# Designing a minibinder against a PD-(D/E)XK nuclease family transposase

The target is a PD-(D/E)XK nuclease family transposase from the Bacillus cereus group; the chain shown may be only one domain of it.

Target: KLLSDDIEVHIVEIPKLLQQWREEKVNPWEDPFVRWLLLLPANEDEHLTQTLEDIAMNQDPILQKAMNNWERMSQD

The binder is a 78-residue helical minibinder.

Starting design: SSRELYRRNPQEILLHLVEQVARLYRRGERAGAREMKHVIVAFLIGDHRSARRILRRIARRHPELVGPEFEATLEVLA

Predicted complex (target, then binder):
């Protein structure tokens, strides 16, 4: 019951973060945890996907490894 | 050593969790994969208690995932 509410709160926060990125209110280049959170909805926005790929190539090799595996997570 | 790596590099924990989502998905364990995604979210927002609770539930349902990296993740979330 409470876990179900917690899950819904987390899910709602991700769409808000995506909208904040579109409004240029957060910067995944500066904040590693923002870029990891944005990876979850990245399939919804090609520009976001491209931005995360650029960050992975230029400064975040751990993110690059995660993105090599992530293609299947978008199917949820 | 997984414990040392995870303490120094929390992004390695995220990589491990992403790999477990992919593993569960490939086996057709979609509910487990969704639960593991919730662990990722909880970890990223700093809710280590929820992340640990969900991860322990996953371990009960999928004991084959339990190994050194999984245990190291639980220790860091403690």
């Amino acid at each position: 019951k409470l876990l179900s509410d917690d899950i819904e709160v987390h899910i709602v926060e991700i769409p808000k973060l995506l909208q904040q990125w579109r409004e240029e209110k957060v910067n995944p280049w500066e904040d590693p945890f923002v870029r990891w959170l944005l990876l979850l909805p990245a399939n919804e926005d090609e520009h976001l996907t491209q931005t995360l790929e650029d960050i992975a190539m230029n400064q975040d090799p751990i993110l690059q490894k995660a993105m090599n595996n992530w293609e299947r997570m978008s199917q949820d | 050593s997984s414990r040392e790596l995870y303490r120094r590099n929390p992004q390695e924990i995220l990589l491990h969790l992403v790999e477990q989502v992919a593993r569960l998905y490939r086996r057709g364990e979609r509910a487990g994969a969704r639960e593991m995604k919730h662990v990722i979210v909880a970890f990223l927002i700093g809710d280590h208690r929820s992340a640990r609770r969900i991860l322990r539930r996953i371990a009960r349902r999928h004991p084959e995932l339990v190994g050194p990296e999984f245990e190291a993740t639980l220790e860091v979330l403690a």

Every structure here is modelled and every outcome computed, not measured, so each effect on binding is a prediction.

In the starting model, helices 2 and 3 of the binder lie against a largely greasy, helical face of the target. On helix 2, binder Q11 and E12 rest on target I62, with Q11 also reaching W36. L14 covers W36, L15 sits on K65 and A66, and V18 meets A66 and W70. On helix 3, L44 fills in against F33 and L37, while R30 forms a salt bridge with target D76.

An edit such as Q11D replaces binder Q11 with D. Each trial is compared with the reference, the best design so far, which at first is the starting design.

## Trial 1: Q11D and Y25R

Both edits are on helix 2. Q11 packs against target W36 and I62; Y25 only grazes Q75 and D76 at the other end of the helix. With D11 and R25 in place, the modelled interface is about as good as before, and the reference stays unchanged. The variant is not placed firmly enough to read its new contacts, so they cannot explain the tie. One edit may even offset the other.

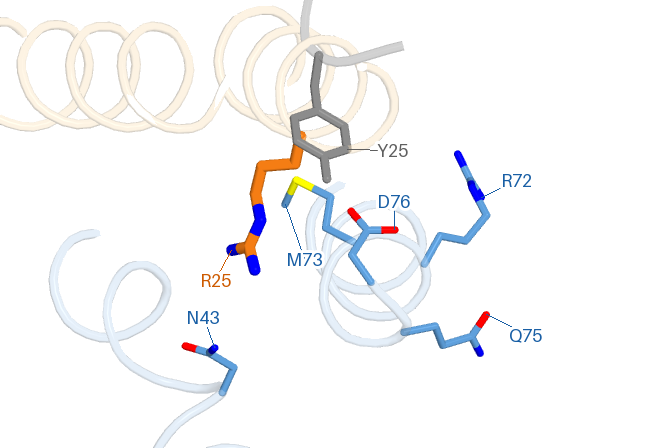
Close-up of Y25R, with the old side chain in gray, the new one in orange and target residues N43, R72, M73, Q75 and D76 in blue. Each close-up shows one of several predicted models, with close polar atoms joined by dashes; some don't hold up in repeat predictions, and the text doesn't count them.

## Trial 2: Q11Y and L44N

Q11 again starts on W36 and I62. L44, on helix 3, sits against target F33 and L37. The modelled interface deteriorates, and neither edit is kept. The new contacts are too uncertain to describe. A likely factor is L44N, which puts a polar amide where a greasy side chain met greasy neighbors, though Y11 could share the blame.

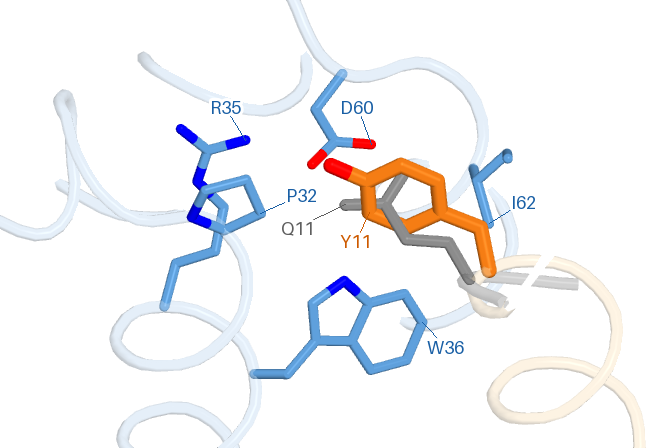
Close-up of Q11Y, with the variant laid onto the earlier design's pose, beside target P32, R35, W36, D60 and I62.

## Trial 3: L15W, E19S and L44I

L15 lies on K65 and A66 of the target, E19 has only a marginal contact with N69, and L44 packs against F33 and L37. With all three replaced, the modelled interface deteriorates and the reference stands. No reliable new contacts can be read. Tryptophan is much larger than leucine, so W15 may crowd its site, but the three edits are not separated.

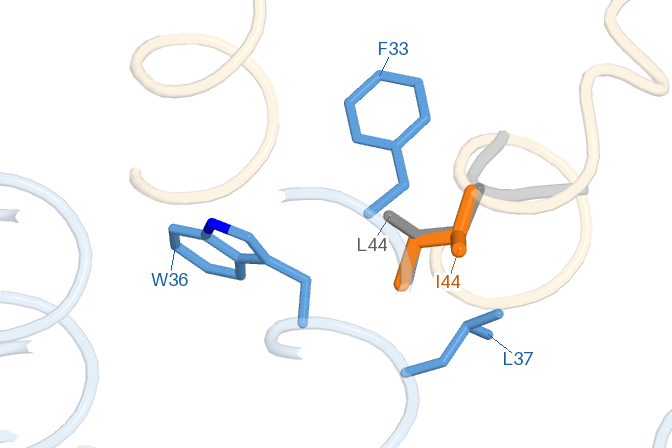
Close-up of L44I, with the variant laid onto the earlier design's pose, beside target F33, W36 and L37.

## Trial 4: R34E and I45H

Both positions are on helix 3. R34 has a slight contact with target D76, and I45 touches nothing steadily. The modelled interface improves, and both edits carry forward into the new reference. H45 now packs against H10 and L37 and hydrogen-bonds to E13, while E34 makes no steady contact. Elsewhere, H38 reaches I11 and I54 reaches I7, but R30 loses its salt bridge with D76. Histidine probably suits this spot because it offers both a flat ring and a polar group; what E34 adds is unclear.

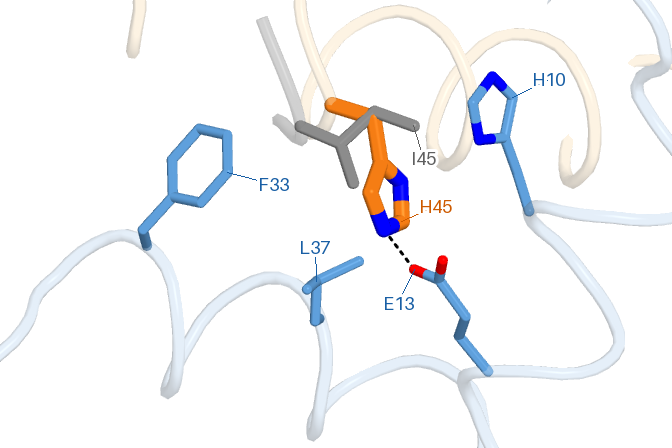
Close-up of I45H beside target H10, E13, F33 and L37.

## Trial 5: L15T and L44F

In the reference, L15 covers K65 and A66, and L44 now touches W36 as well as F33 and L37. This pair makes the modelled interface deteriorate sharply, so both leucines stay. The variant's own contacts are not dependable. T15 is smaller and more polar than leucine, which probably costs greasy contact, while F44 brings a bulkier ring; the trial cannot apportion the loss.

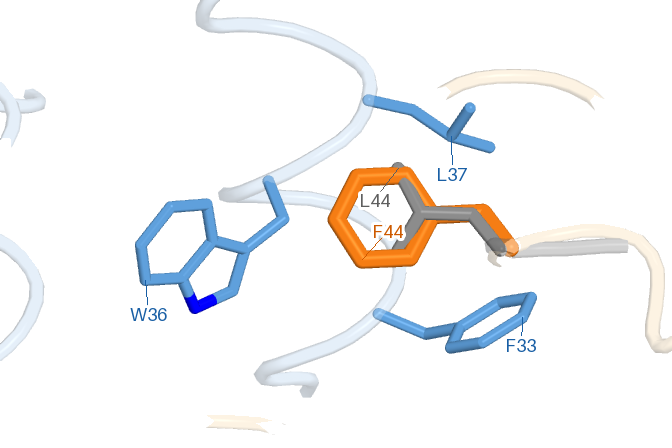
Close-up of L44F, with the variant laid onto the earlier design's pose, beside target F33, W36 and L37.

## Trial 6: Y25H, A31R and H38A

Y25 packs on target M73, A31 has no steady contact, and H38 sits on I11. Together the edits improve the modelled interface greatly, and all three join the reference. H25 keeps M73, R31 gains L2, and the small A38 touches I7, H10 and I11. V18 also reaches W36, E34 reaches L3 and E35 reaches I7, while H45 loses its contacts with H10, L37 and E13. A small side chain at 38 may let the surfaces fit more closely, but the gain belongs to the trio.

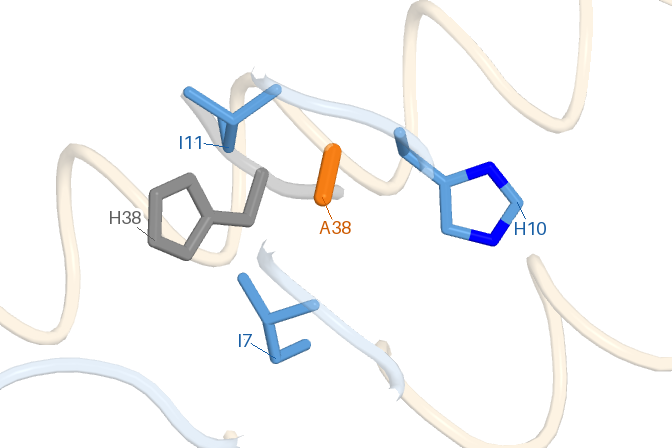
Close-up of H38A beside target I7, H10 and I11.

## Trial 7: I40F and A42E

On helix 3, I40 packs against target L40 and A42 against H10. The modelled interface deteriorates sharply, and neither edit is kept. F40 holds L40 and adds W36, yet E42 merely grazes H10. H45 gains H10 and F33, but V18 loses W36, A22 loses M73 and E35 loses I7. The larger side chains may disturb a close fit, so that local gains are paid for elsewhere.

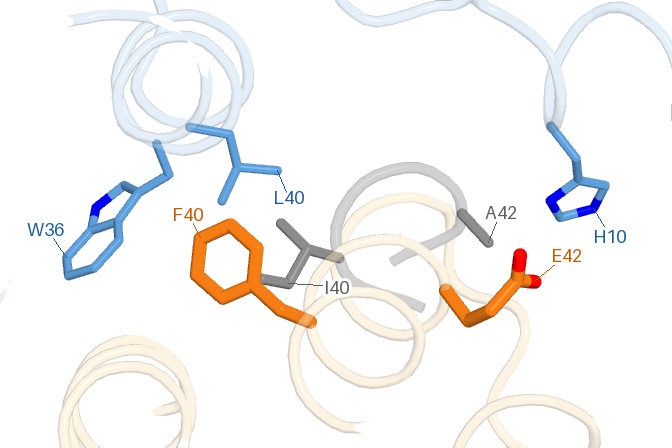
Close-up of I40F and A42E beside target H10, W36 and L40.

## Trial 8: R30V, V41L and S50V

R30 packs on L2 of the target, V41 touches H10, E13, I14 and L37, and S50, on helix 4, brushes H10. Again the modelled interface is much worse, and the reference holds. The binder shifts in its pose: V30 and V50 have no steady contact, and L41 keeps only I14. E12, E34 and E35 also lose I62, L3 and I7. V30 is shorter than arginine and uncharged, which may explain the loss of L2; the wider shift has no single clear cause.

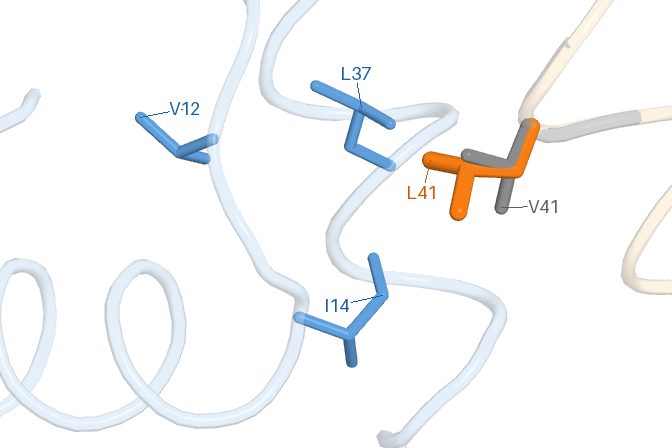
Close-up of V41L, with the old binder laid onto the new pose, beside target V12, I14 and L37.

## Trial 9: L15M and E35I

L15 now spans I62, K65 and A66, and E35 lies on I7. Exchanging both brings a large deterioration in the modelled interface, so L15 and E35 remain. The new side chains cannot be placed with confidence. Both replacements are greasy and neither is unusually large, so the contacts give no plain reason for so big a drop.

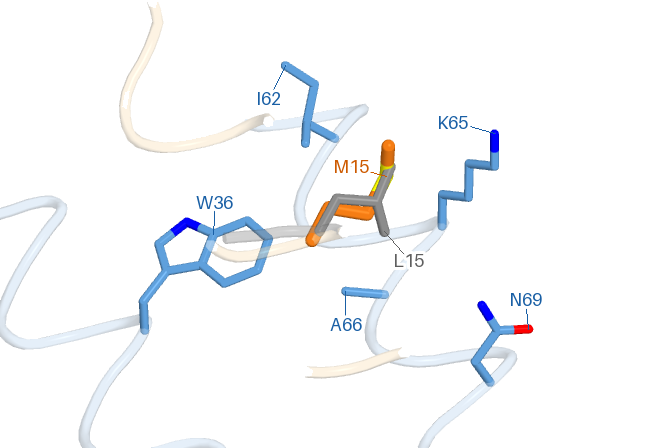
Close-up of L15M beside target W36, I62, K65, A66 and N69.

## Trial 10: H25L, K37Q and A38W

H25 packs on M73, K37 on W70, and A38 on I7, H10 and I11. The modelled interface deteriorates sharply, and all three edits are dropped. No trustworthy contacts emerge for the new residues. The likeliest problem is size: W38 puts a very large ring where alanine already touches three target residues. The other two edits may contribute.

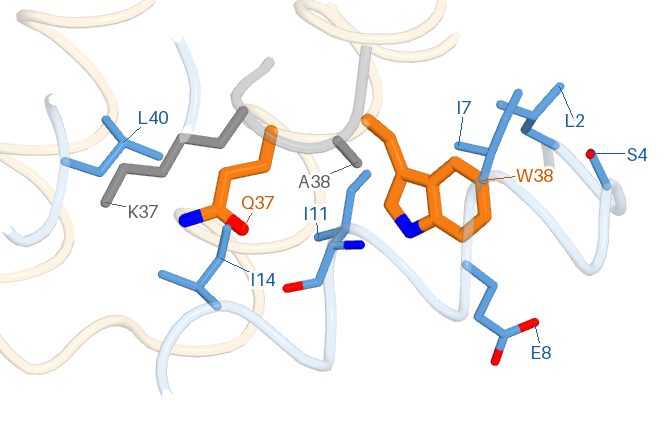
Close-up of A38W and K37Q beside target L2, S4, I7, E8, I11, I14 and L40.

## Trial 11: K37E and I40L

K37 rests on target W70, and I40 on L40. This pair also leaves the modelled interface far worse, and the reference keeps both original residues. The variant's contacts remain unresolved. Lysine's long chain can lie over an aromatic ring; glutamate is shorter and reverses the charge, so it may cover W70 less well. I40L is a subtler change whose share is unknown.

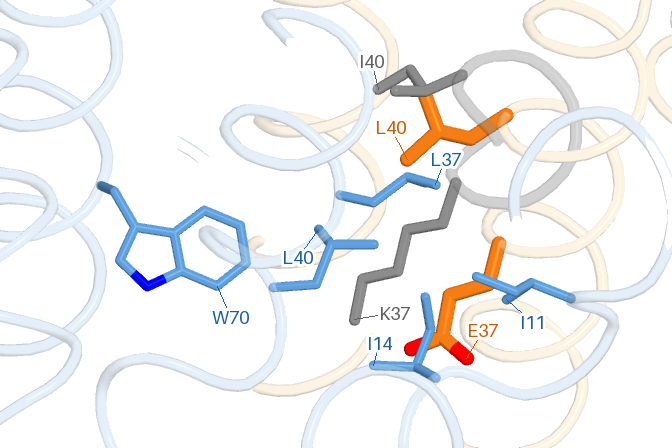
Close-up of K37E and I40L beside target I11, I14, L37, L40 and W70.

## Trial 12: Q11F, E12F and E34W

Q11 and E12 both pack on I62, and E34 packs on L3. With three aromatic rings in their place, the modelled interface deteriorates sharply and nothing is carried forward. F11 actually spreads over P32, F33, W36 and I62, and F12 keeps I62. W34, however, loses L3 and only skims I11, while A38 loses H10. D47 gains a hydrogen bond to H10. More aromatic contact evidently does not ensure a better prediction, and the contacts do not fully explain the drop.

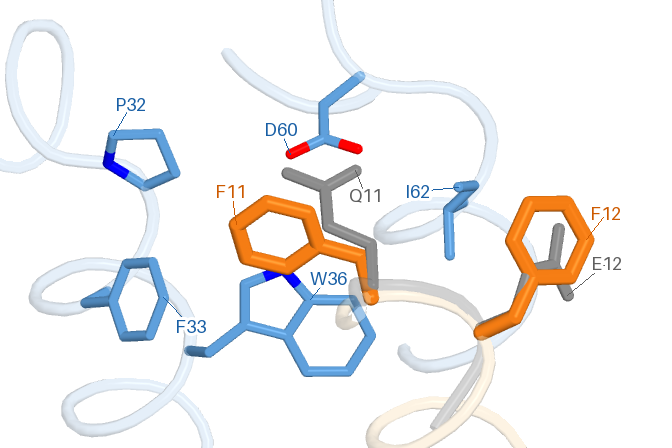
Close-up of Q11F and E12F beside target P32, F33, W36, D60 and I62.

## Trial 13: A22Y and V41L

A22, on helix 2, packs on M73. V41, on helix 3, meets H10, E13, I14 and L37. Changing both makes the modelled interface much worse, and the reference is untouched. The new contacts cannot be read reliably. Y22 is far bulkier than alanine and may not fit beside M73, but L41 is changed at the same time.

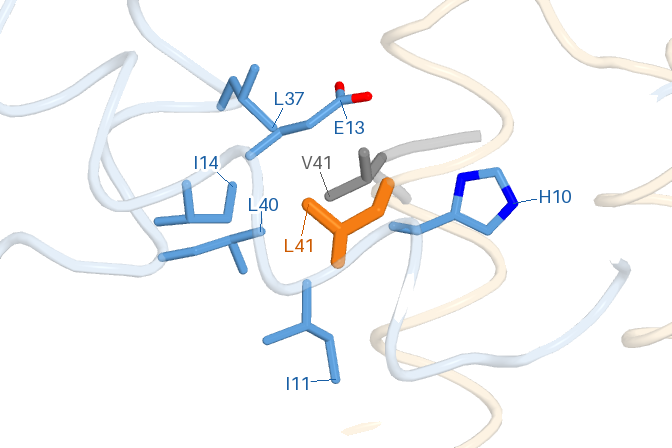
Close-up of V41L beside target H10, I11, E13, I14, L37 and L40.

## Trial 14: R31V, A38H and A42N

R31 packs on L2, A38 on I7, H10 and I11, and A42 on H10. The edit at 38 restores the starting design's histidine. The modelled interface deteriorates sharply, so R31 and both alanines stay. Where the new side chains settle is uncertain. H38 and N42 are larger and more polar than alanine, which probably suits a close, partly greasy contact poorly; V31 also gives up arginine's reach.

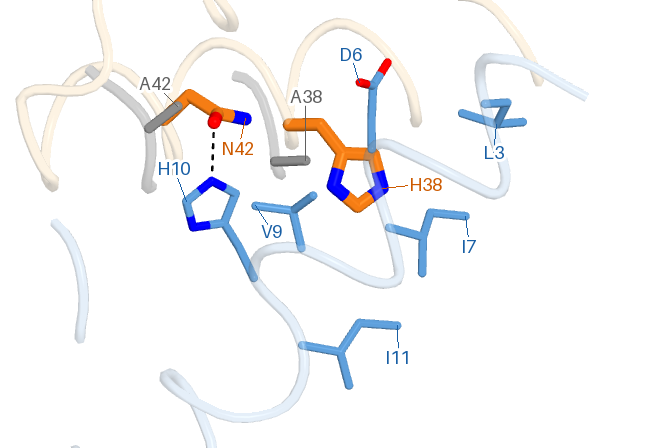
Close-up of A38H and A42N beside target L3, D6, I7, V9, H10 and I11.

## Trial 15: E35Q and V41A

E35 packs on I7; V41 touches H10, E13, I14 and L37. The modelled interface deteriorates, though less than in the trial before, and both edits are set aside. Q35 has no steady contact, and A41 keeps only H10. H45 gains H10 and L37, and D47 hydrogen-bonds to H10, but E12, V18 and E34 lose I62, W36 and L3. A41 is probably too small to fill valine's place.

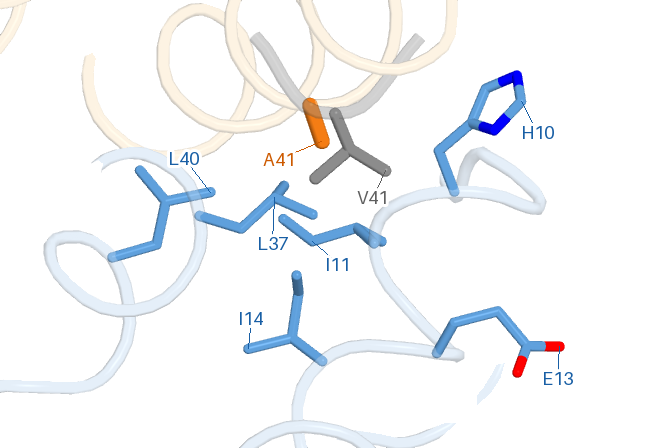
Close-up of V41A beside target H10, I11, E13, I14, L37 and L40.

## Trial 16: L15M and S50G

L15 covers I62, K65 and A66, while S50 only brushes H10. The result is a plain deterioration of the modelled interface, and the reference is retained. M15 holds I62 and K65 but loses A66, G50 has no steady contact, and E12 loses I62. Methionine's more flexible chain may cover this patch less steadily than leucine, although S50G is not ruled out as a cause.

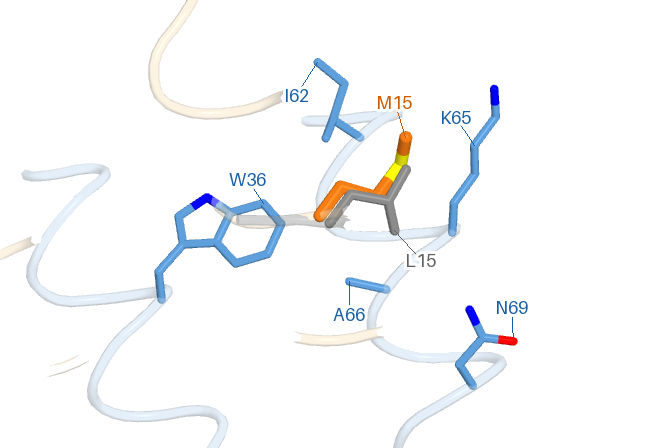
Close-up of L15M beside target W36, I62, K65, A66 and N69.

## Trial 17: S2P and A22T

S2, on helix 1, has no steady target contact, and A22 packs on M73. The modelled interface improves, and both edits enter the reference. P2 still touches nothing, whereas T22 hydrogen-bonds to N69 and packs on N69, W70 and M73. A42 loses H10. Threonine is small but carries a hydroxyl, a plausible match for N69. The visible gain is at 22, yet the pair is never split.

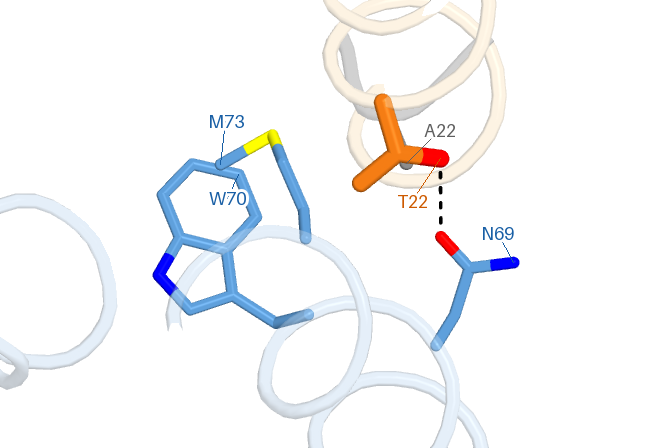
Close-up of A22T beside target N69, W70 and M73.

## Trial 18: K37V and L44I

K37 packs on W70, and L44 on F33, W36 and L37. Replacing both makes the modelled interface deteriorate sharply, and the reference keeps its lysine and leucine. The new contacts are not settled enough to interpret. V37 lacks lysine's length, so it probably covers less of W70; I44 is closer in size to the leucine it replaces, and its effect remains unclear.

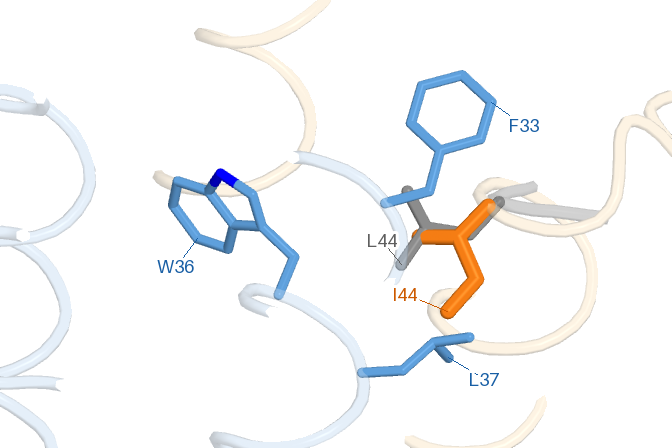
Close-up of L44I, with the variant laid onto the earlier design's pose, beside target F33, W36 and L37.

## Trial 19: T22R and R31Y

T22 hydrogen-bonds to N69 and packs on N69, W70 and M73; R31 packs on L2. The modelled interface becomes far worse, and neither edit is kept. R22 holds N69 and M73 but loses W70 and the hydrogen bond, and sits near target R72. Y31 keeps L2 and adds L3. V21 gains M73 and V41 gains E13, while V18 loses A66. Repulsion between R22 and R72 is a likely cost.

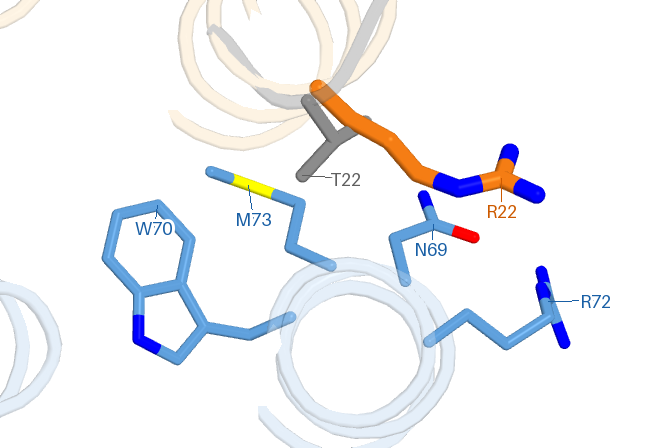
Close-up of T22R beside target N69, W70, R72 and M73.

## The best design

The best design is the reference set in trial 17. It carries S2P, A22T, Y25H, A31R, R34E, H38A and I45H, and its modelled interface is far better than the starting one.

Final design: SPRELYRRNPQEILLHLVEQVTRLHRRGERRGAEEMKAVIVAFLHGDHRSARRILRRIARRHPELVGPEFEATLEVLA

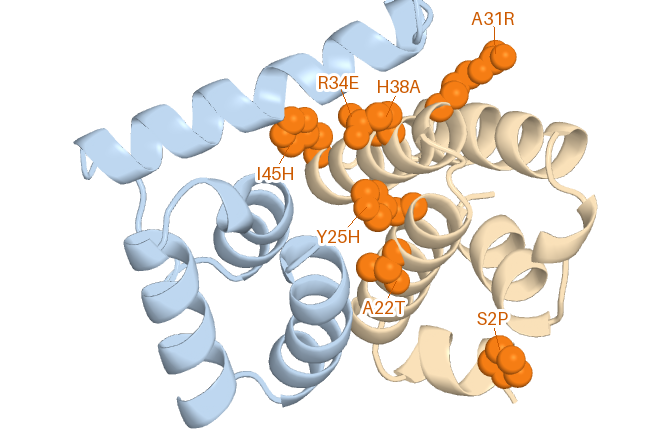
The whole final complex, with the target in pale blue, the binder in pale orange and the side chains that differ from the start as orange spheres.

## What this target wants from a binder

The predictions favor a greasy core shared by helices 2 and 3. L15 covers I62, K65 and A66, and L44 covers F33, W36 and L37. Every replacement tried at either position comes in a losing trial, always with another edit. L14 and V18 extend this core over W36 and W70 but are never varied.

Along helix 3, the predictions favor side chains of measured size: alanine at 38, against I7, H10 and I11, and valine at 41, against H10, I14 and L37. Histidine and tryptophan at 38, and leucine and alanine at 41, all appear in losing sets. I40 and A42 also look best left alone.

Near the target's W70 and M73, lysine at 37 is favored over shorter side chains, and threonine at 22 over tyrosine or arginine. Histidine at 25 is part of a large gain, while leucine there is part of a loss. A positive charge at 22 is best avoided, given R72 nearby.

At the rim, arginine at 31 meets L2, and histidine at 45 meets E13. On helix 4, R53 and R57 form salt bridges with D6 in the final model, though neither is tested by an edit. What the predictions disfavor is extra bulk for its own sake: added aromatic rings can gain contacts and still come with a worse interface.